Side-chain swaps in a nanobody directed at mitochondrial adrenodoxin-like protein 1

The site on mitochondrial adrenodoxin-like protein 1 poses a problem of mixed chemistry. Its strands present basic side chains and a histidine among nonpolar groups, while the adjoining loops and helix carry acids. A binder has to cover this surface while compensating the polar groups for the water they lose. All structures and binding effects described here are computed estimates and would need confirming by experiment.

Target sequence: MARAALQRGKVHFITSEGEKIDVKATEGDTMLDLAQRYDIDLECACEGSLACSTCHVICEPDYYDKMEEPSDEENDMLDLAFGLTETSRLGCQIEMSEELDGLTVRIPSATRNLRVDGSKPTHH

Starting nanobody sequence: QLQLVESGGGLVQAGGSMRLSCAASRNINDYSMGWHRQAPGKQRELVAKIVSGDTYYADSVKGRFTISRDNTKNTVYLQMNSLKVEDTAVYYCAAWTLEDMERYWGQGTQVTVSS

A model of the two together, with the target as the first chain:
């Protein structure tokens, strides 16, 4: 309750190129909203409609445990994501809250060979 | 390989103060640093961290604890004021980079707050 009527916090993004970008967030902002607002390169093929896995982010473990458990729909879409980890979420589904102030998320590298199978040339 | 060694723990009366130190074996300028604690029978929890020069605290310690770092000494501190019995725990120093989020841990130092 230390903030004014606009619940503000900070989020730390690590881009697919390893760049650190620190942004200010308001309660209810998704990681996708923040990426778009600050021109951070996070893909969003379905524009947050939970019909794709392109907004995949990797969350700091201590903060992942504070998040609401992903829905079955998110888990189904997330299973299609490139480079899944134990703390992976879809960026459109993580809403900022006071409890998540200081959250770090990493955008997976687009150049990893985890999807090399000879049938698809372009990365995410 | 980064090594972390905590010191400064011990027994303190409720309402008292204590400062923990965490000495790193090498330069920590590019690391995020934090303190976690684990009380008996509980999971380890984040107490405080420094990321990109910003500090963050667990609600249970806000206003009472202060994390700081001295990069010239490769040392991180946790100043603990107005200590409560529920602050009793083993306190661990942690370091990680933002790129891989893999975490290095110290061995821990016991803090016991008596009433």
């Amino acid at each position: 309750m230390a903030r004014a009527a606009l619940q503000r916090g900070k989020v730390h993004f690590i881009t697919s190129e390893g760049e650190k970008i620190d942004v200010k967030a308001t309660e209810g902002d998704t990681m996708l909203d923040l990426a778009q607002r600050y021109d951070i390169d996070l893909e969003c093929a379905c524009e947050g409609s939970l019909a794709c896995s392109t907004c995949h982010v990797i969350c700091e473990p201590d903060y992942y445990d504070k998040m609401e458990e992903p829905s079955d729909e998110e888990n189904d879409m997330l299973d299609l994501a490139f480079g899944l980890t134990e703390t992976s979420r879809l960026g459109c589904q993580i809403e900022m809250s006071e409890e998540l102030d200081g959250l770090t998320v990493r955008i997976p590298s687009a150049t990893r060979n985890l999807r090399v199978d000879g049938s698809k040339p372009t990365h995410h | 390989q980064l090594q972390l060694v905590e010191s400064g723990g011990g027994l303190v009366q409720a309402g008292g103060s204590m400062r923990l130190s965490c000495a790193a074996s090498r330069n920590i300028n590019d690391y995020s640093m934090g303190w976690h604690r684990q009380a008996p029978g509980k999971q380890r929890e984040l107490v405080a961290k420094i990321v990109s020069g910003d500090t963050y605290y667990a609600d249970s310690v806000k206003g009472r604890f202060t994390i700081s770092r001295d990069n010239t000494k490769n040392t991180v501190y946790l100043q603990m004021n107005s200590l409560k019995v529920e602050d009793t725990a083993v306190y661990y120093c942690a370091a990680w980079t933002l790129e891989d989020m893999e975490r290095y841990w110290g061995q821990g130092t016991q803090v016991t707050v008596s009433s």

Residues are numbered sequentially along each chain, without an antibody numbering scheme. Swaps are always in the binder, and each mutant is made from and compared with the parent, meaning the best design up to that point.

With L98->F in CDR3, the binder is predicted to bind the target worse. Leucine rests against target I14, K20 and T104. Phenylalanine leaves K20 and adds target I58, C59, E60, V105 and R106, but the pose shifts: binder L46 leaves target D62, and binder K49 loses its hydrogen bond to target Y63. The ring may gain its contacts at the expense of the wider fit, and L98 stays.

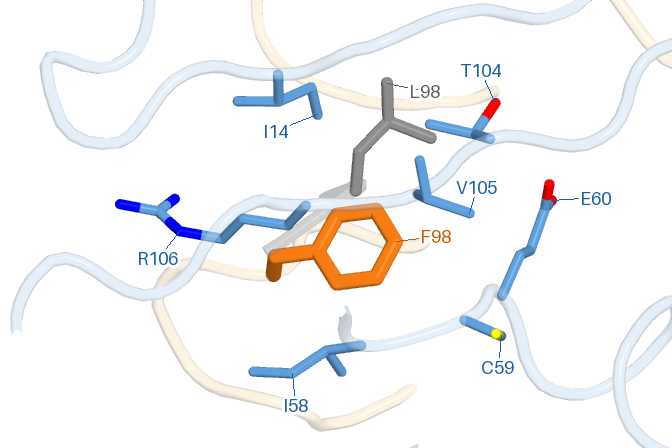
L98->F near target I14, I58, E60 and R106, with the old binder laid onto the new pose, the old side chain gray, the new one orange and target residues blue. In every panel, a dashed line is a polar contact in that particular model; only those that persist from model to model count as bonds in the text.

When V51->Q is introduced into CDR2, predicted binding weakens. Glutamine keeps valine's contact with target H12 and adds a hydrogen bond to target T104, while the bond from binder K49 to target Y63 disappears. The new bond may not repay the cost of stripping water from an amide.

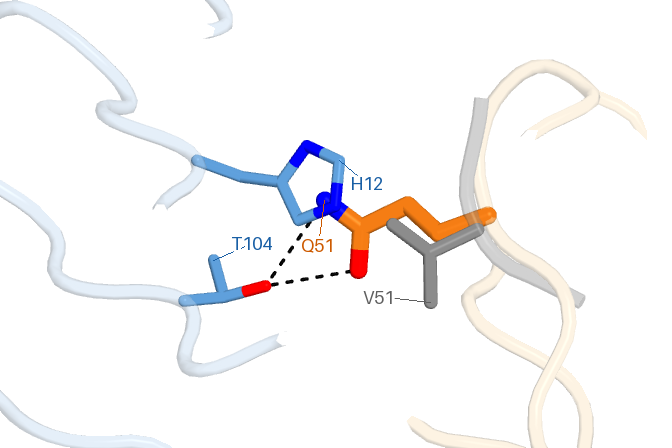
V51->Q beside target H12 and T104.

For the CDR3 pair L98->Y and R103->I, modelled binding goes down. Tyrosine keeps target I14 but exchanges K20 and T104 for G18 and R106. Isoleucine touches target P61, whereas arginine forms salt bridges with target E60 and D62. Lost charge pairing and added bulk are both possible costs, which this mutant cannot separate.

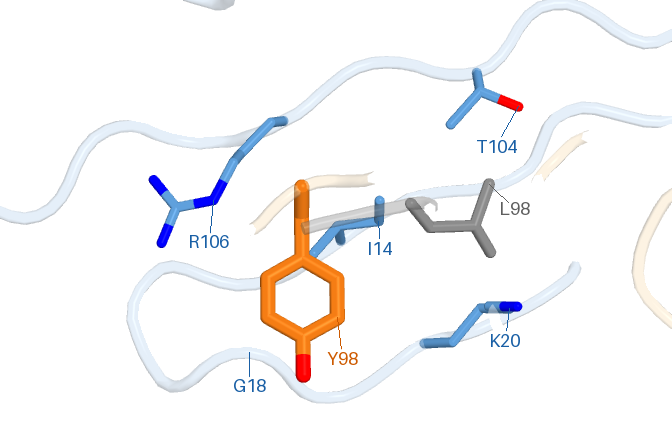
L98->Y with target I14, G18, K20, T104 and R106.

With W96->L in CDR3, the binder is expected to bind better. Tryptophan only grazes target E60, while leucine settles against it. The smaller, more flexible side chain seems to fit more easily beside this loop residue, whose methylene groups offer some nonpolar surface. This mutant becomes the parent.

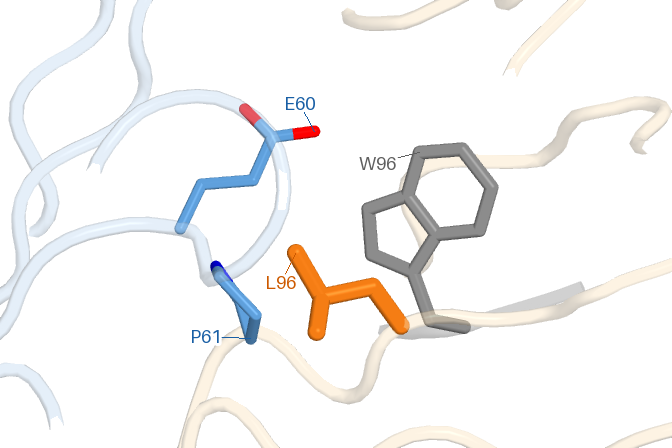
W96->L beside target E60 and P61.

When Y56->Q is introduced into CDR2, predicted binding weakens sharply. Tyrosine hydrogen-bonds to target H12 and lies against H12, D101 and G102. Glutamine retains only the D101 contact, and binder K49 no longer packs against target E60. A flexible amide appears unable to replace a ring that spans strand and loop.

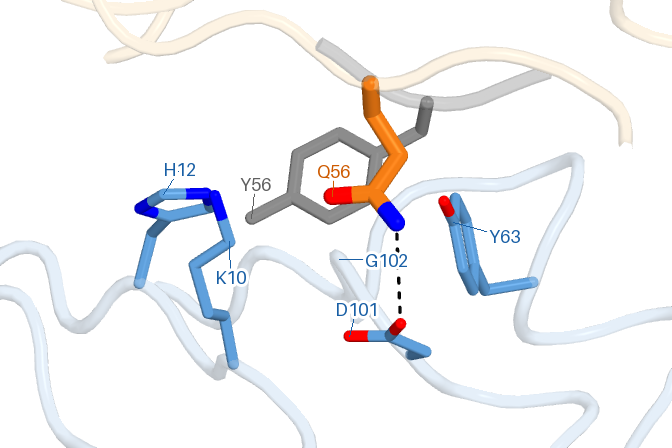
Y56->Q with target K10, H12, Y63, D101 and G102.

For E99->D in CDR3, computed binding stays about the same. Either acid hydrogen-bonds to target R106 through backbone, which probably explains why side-chain length matters little. A new contact between binder M101 and target V105 brings no evident benefit, and the parent keeps E99.

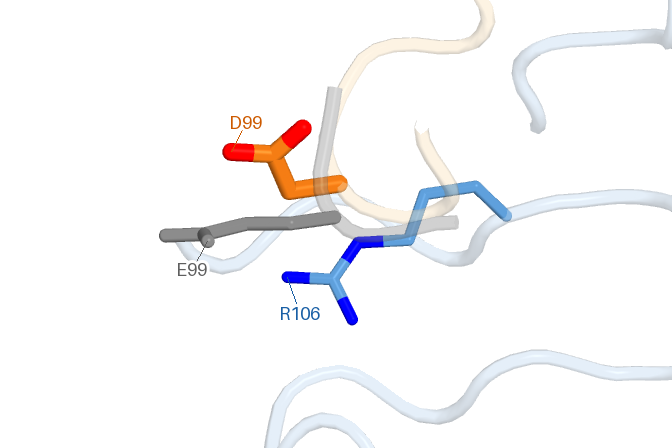
E99->D beside target R106.

With Y56->L in place, the binder is predicted to bind worse. Leucine touches target K10 and D101 but gives up tyrosine's contacts with H12 and G102. Binder H36 also loses its hydrogen bond to target D62, and binder K49 its packing against target E60 and Y63. Hydrophobic character alone seems insufficient here.

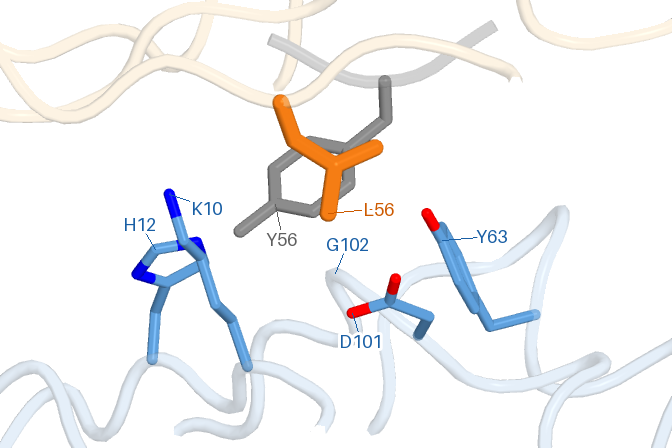
Y56->L with target K10, H12, Y63, D101 and G102.

When L96->K is introduced, predicted binding weakens greatly. Leucine sits against target E60, so a positive charge might look complementary, but the mutant cannot be placed reliably on the target. There are therefore no new contacts to explain the result. One possibility is that an added cation is unwelcome where binder K49 already pairs with that acid.

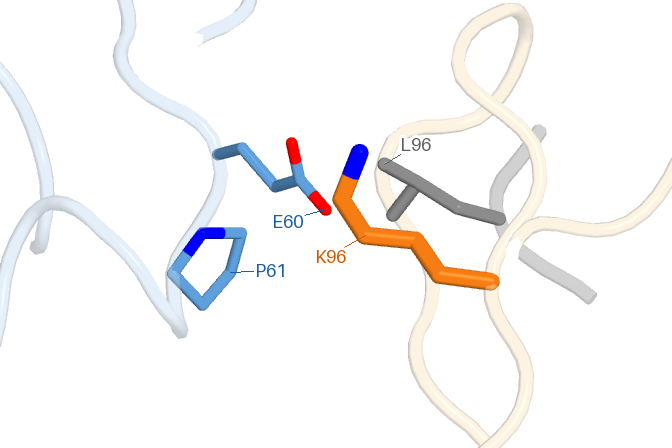
L96->K with target E60 and P61.

For K49->R together with S52->P, both in CDR2, modelled binding falls. Arginine preserves lysine's salt bridge to target E60 and its bond to the target G102 backbone, and adds hydrogen bonds to target Y63 and T104. Proline gains a backbone hydrogen bond with target K20, which serine scarcely reaches. These richer contacts do not explain the loss, and neither swap is isolated.

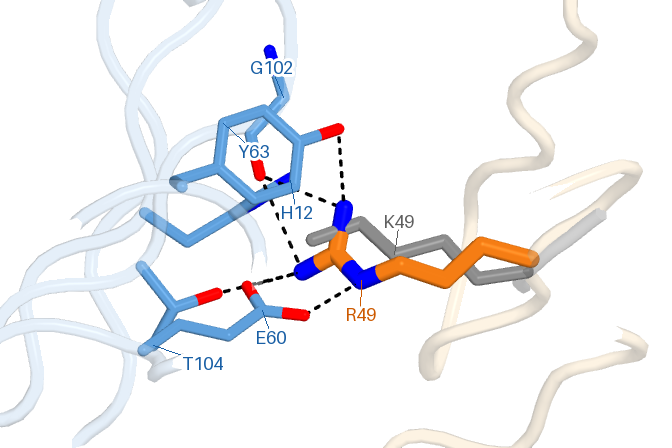
K49->R among target H12, E60, Y63, G102 and T104.

With L96->Y in place, the binder is expected to bind less well. Tyrosine keeps leucine's contact with target E60, adds a hydrogen bond to it and reaches target P61, but binder M101 loses contact with target R106. As with the original tryptophan, an aromatic ring may be awkward for this part of CDR3 to accommodate.

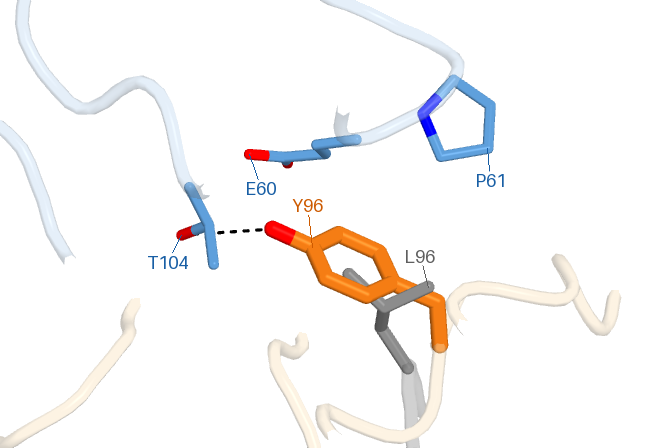
L96->Y beside target E60, P61 and T104.

When V51->L and Y56->K are introduced together, predicted binding is weakened. Leucine adds target K20 to valine's contact with H12. Lysine forms a salt bridge with target D101 but abandons tyrosine's contacts with target H12 and G102. The single swaps at binder position 56 make the missing tyrosine a likely cause, although the effect of L51 is unresolved.

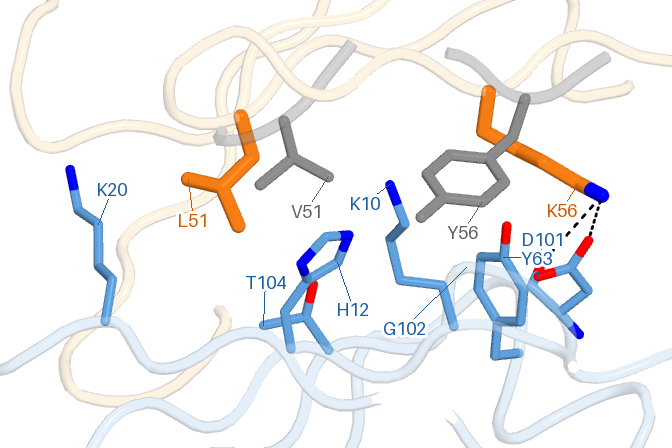
Y56->K and V51->L near target H12, K20, D101 and G102.

For K49->L, computed binding drops steeply. In the parent, lysine lies along target E60 and Y63, pairs with the E60 carboxylate and hydrogen-bonds to the target G102 backbone. The mutant has no dependable modelled position. Leucine can supply neither polar interaction, which suggests that they help to anchor the binder.

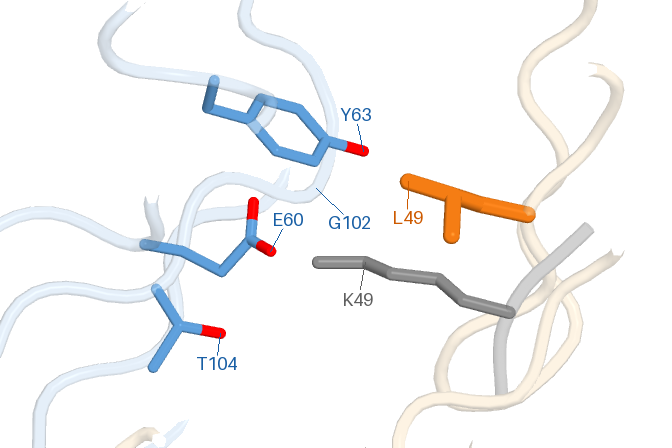
K49->L with target E60, Y63, G102 and T104.

With D30->N in CDR1 and L96->F in CDR3, the binder is predicted to bind worse. Neutral asparagine gives up aspartate's salt bridge to target K20 and only brushes that residue. Phenylalanine adds target P61 to the E60 contact, while binder M101 loses target E60 and T104. Either swap could be responsible, and the parent is retained.

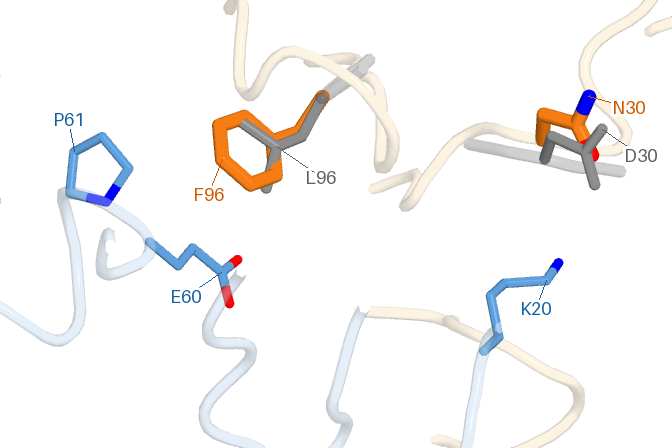
L96->F and D30->N with target K20, E60 and P61.

When V51->I is introduced, predicted binding improves. Isoleucine keeps the contact with target H12 and extends to K20. Elsewhere, binder K49 gains a hydrogen bond to target T104, and binder M101 trades target C59 and E60 for V105. The extra carbon may fill space while preserving valine's branched, nonpolar character. I51 joins L96 in the parent.

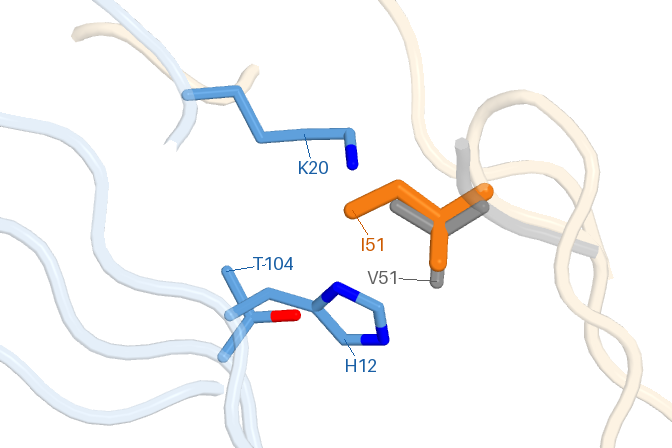
V51->I beside target H12, K20 and T104.

For D30->N combined with R103->Y, modelled binding goes up. In this parent D30 has no stable contact with the target, and asparagine only skims target K20. Tyrosine keeps arginine's contact with target P61 and replaces its salt bridge to D62 with a hydrogen bond, while binder M101 regains target C59 and E60. Position 103 is the more closely engaged, but neither swap can be credited alone. Both are carried forward.

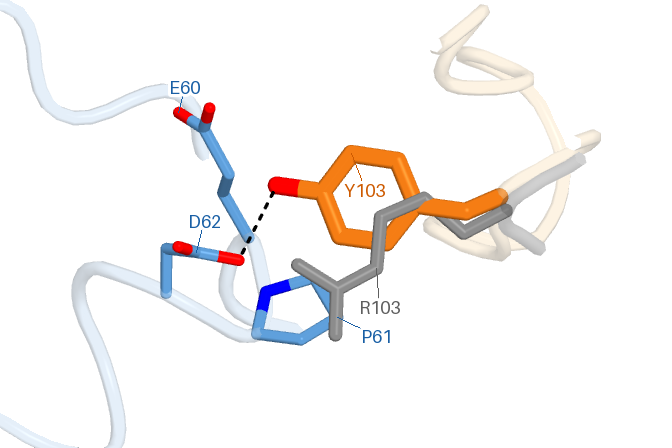
R103->Y beside target E60, P61 and D62.

With Y56->I in place, the binder is expected to bind far worse. Isoleucine touches only target G102, losing tyrosine's packing against H12 and D101 and its hydrogen bond to H12. A short, branched side chain presumably lacks both the reach and the polar tip that this patch favors.

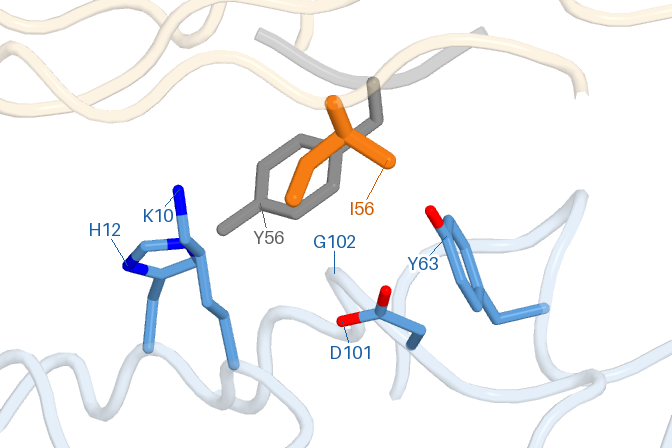
Y56->I with target K10, H12, Y63, D101 and G102.

When Y56->G and L98->F are introduced together, predicted binding is greatly weakened. Glycine sustains none of tyrosine's contacts with target H12, D101 and G102. Phenylalanine keeps leucine's contacts with target I14 and K20 and adds a backbone hydrogen bond with R106. Removing the tyrosine probably costs more, although L98->F is also unfavorable by itself in the starting design.

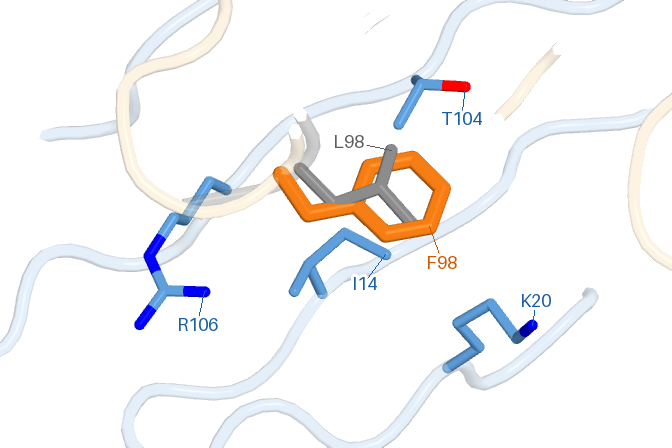
L98->F with target I14, K20, T104 and R106.

For L96->F alone, computed binding declines. The ring extends from target E60 to P61 and T104, while binder K49 loses its packing against E60 and its hydrogen bond to T104. Because N30 is already in the parent, this loss belongs to the phenylalanine. It supports the inference that rings at binder position 96 fit poorly among their neighbors.

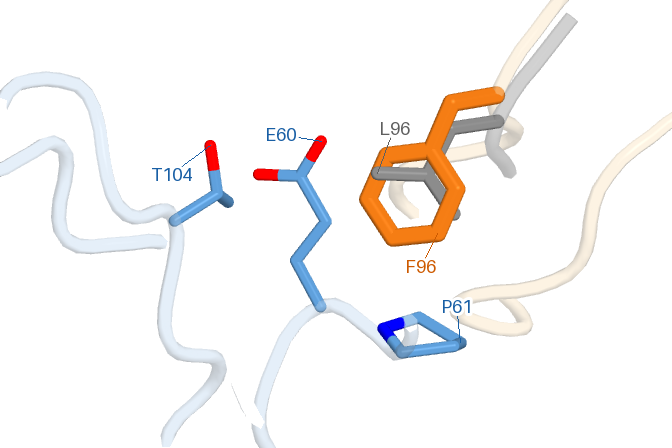
L96->F beside target E60, P61 and T104.

With E99->M in place, the binder is predicted to bind about as well as the parent. Glutamate here makes only glancing contact with target R106, whereas methionine lies against target G18 and R106 and has a backbone hydrogen bond with the latter. These additions seem to carry little net value, and E99 is kept.

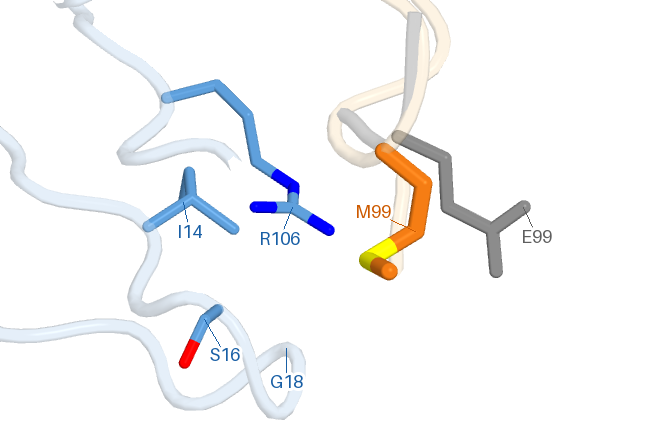
E99->M with target I14, S16, G18 and R106.

The best design overall carries D30->N, V51->I, W96->L and R103->Y. It is predicted to bind far better than the starting nanobody, and its interface is modelled with confidence.

Final sequence: QLQLVESGGGLVQAGGSMRLSCAASRNINNYSMGWHRQAPGKQRELVAKIISGDTYYADSVKGRFTISRDNTKNTVYLQMNSLKVEDTAVYYCAALTLEDMEYYWGQGTQVTVSS

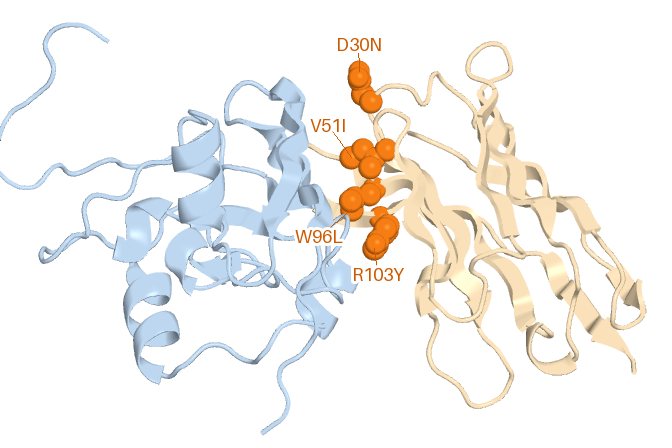
The whole final complex, with the target pale blue, the binder pale orange and the side chains that differ from the start as orange spheres.

The predictions favor a binder anchored by K49 and Y56 in CDR2. Lysine supplies a positive charge for target E60 and hydrogen bonds to target G102 and T104, while tyrosine bonds to target H12 and covers the loop at D101 and G102. Around them, medium-sized aliphatic side chains are preferred: I51 against target H12, L96 against target E60, and L98 against target I14 and K20. Binder M101 spreads over target I58, C59, E60, T104 and R106, and framework H36 and L46 meet target D62, though these binder positions are not varied. Binder Y103, favored in combination with N30, offers a ring to target P61 and a hydrogen bond to D62. Binder position 99 tolerates either acid or methionine.

The predictions argue against replacing binder K49 or Y56, placing aromatic rings at 96 or 98, or introducing lysine at 96 or glutamine at 51. Several such swaps add contacts and still lower predicted binding, so this target appears to favor side chains that fit the available space over those that simply touch more of it.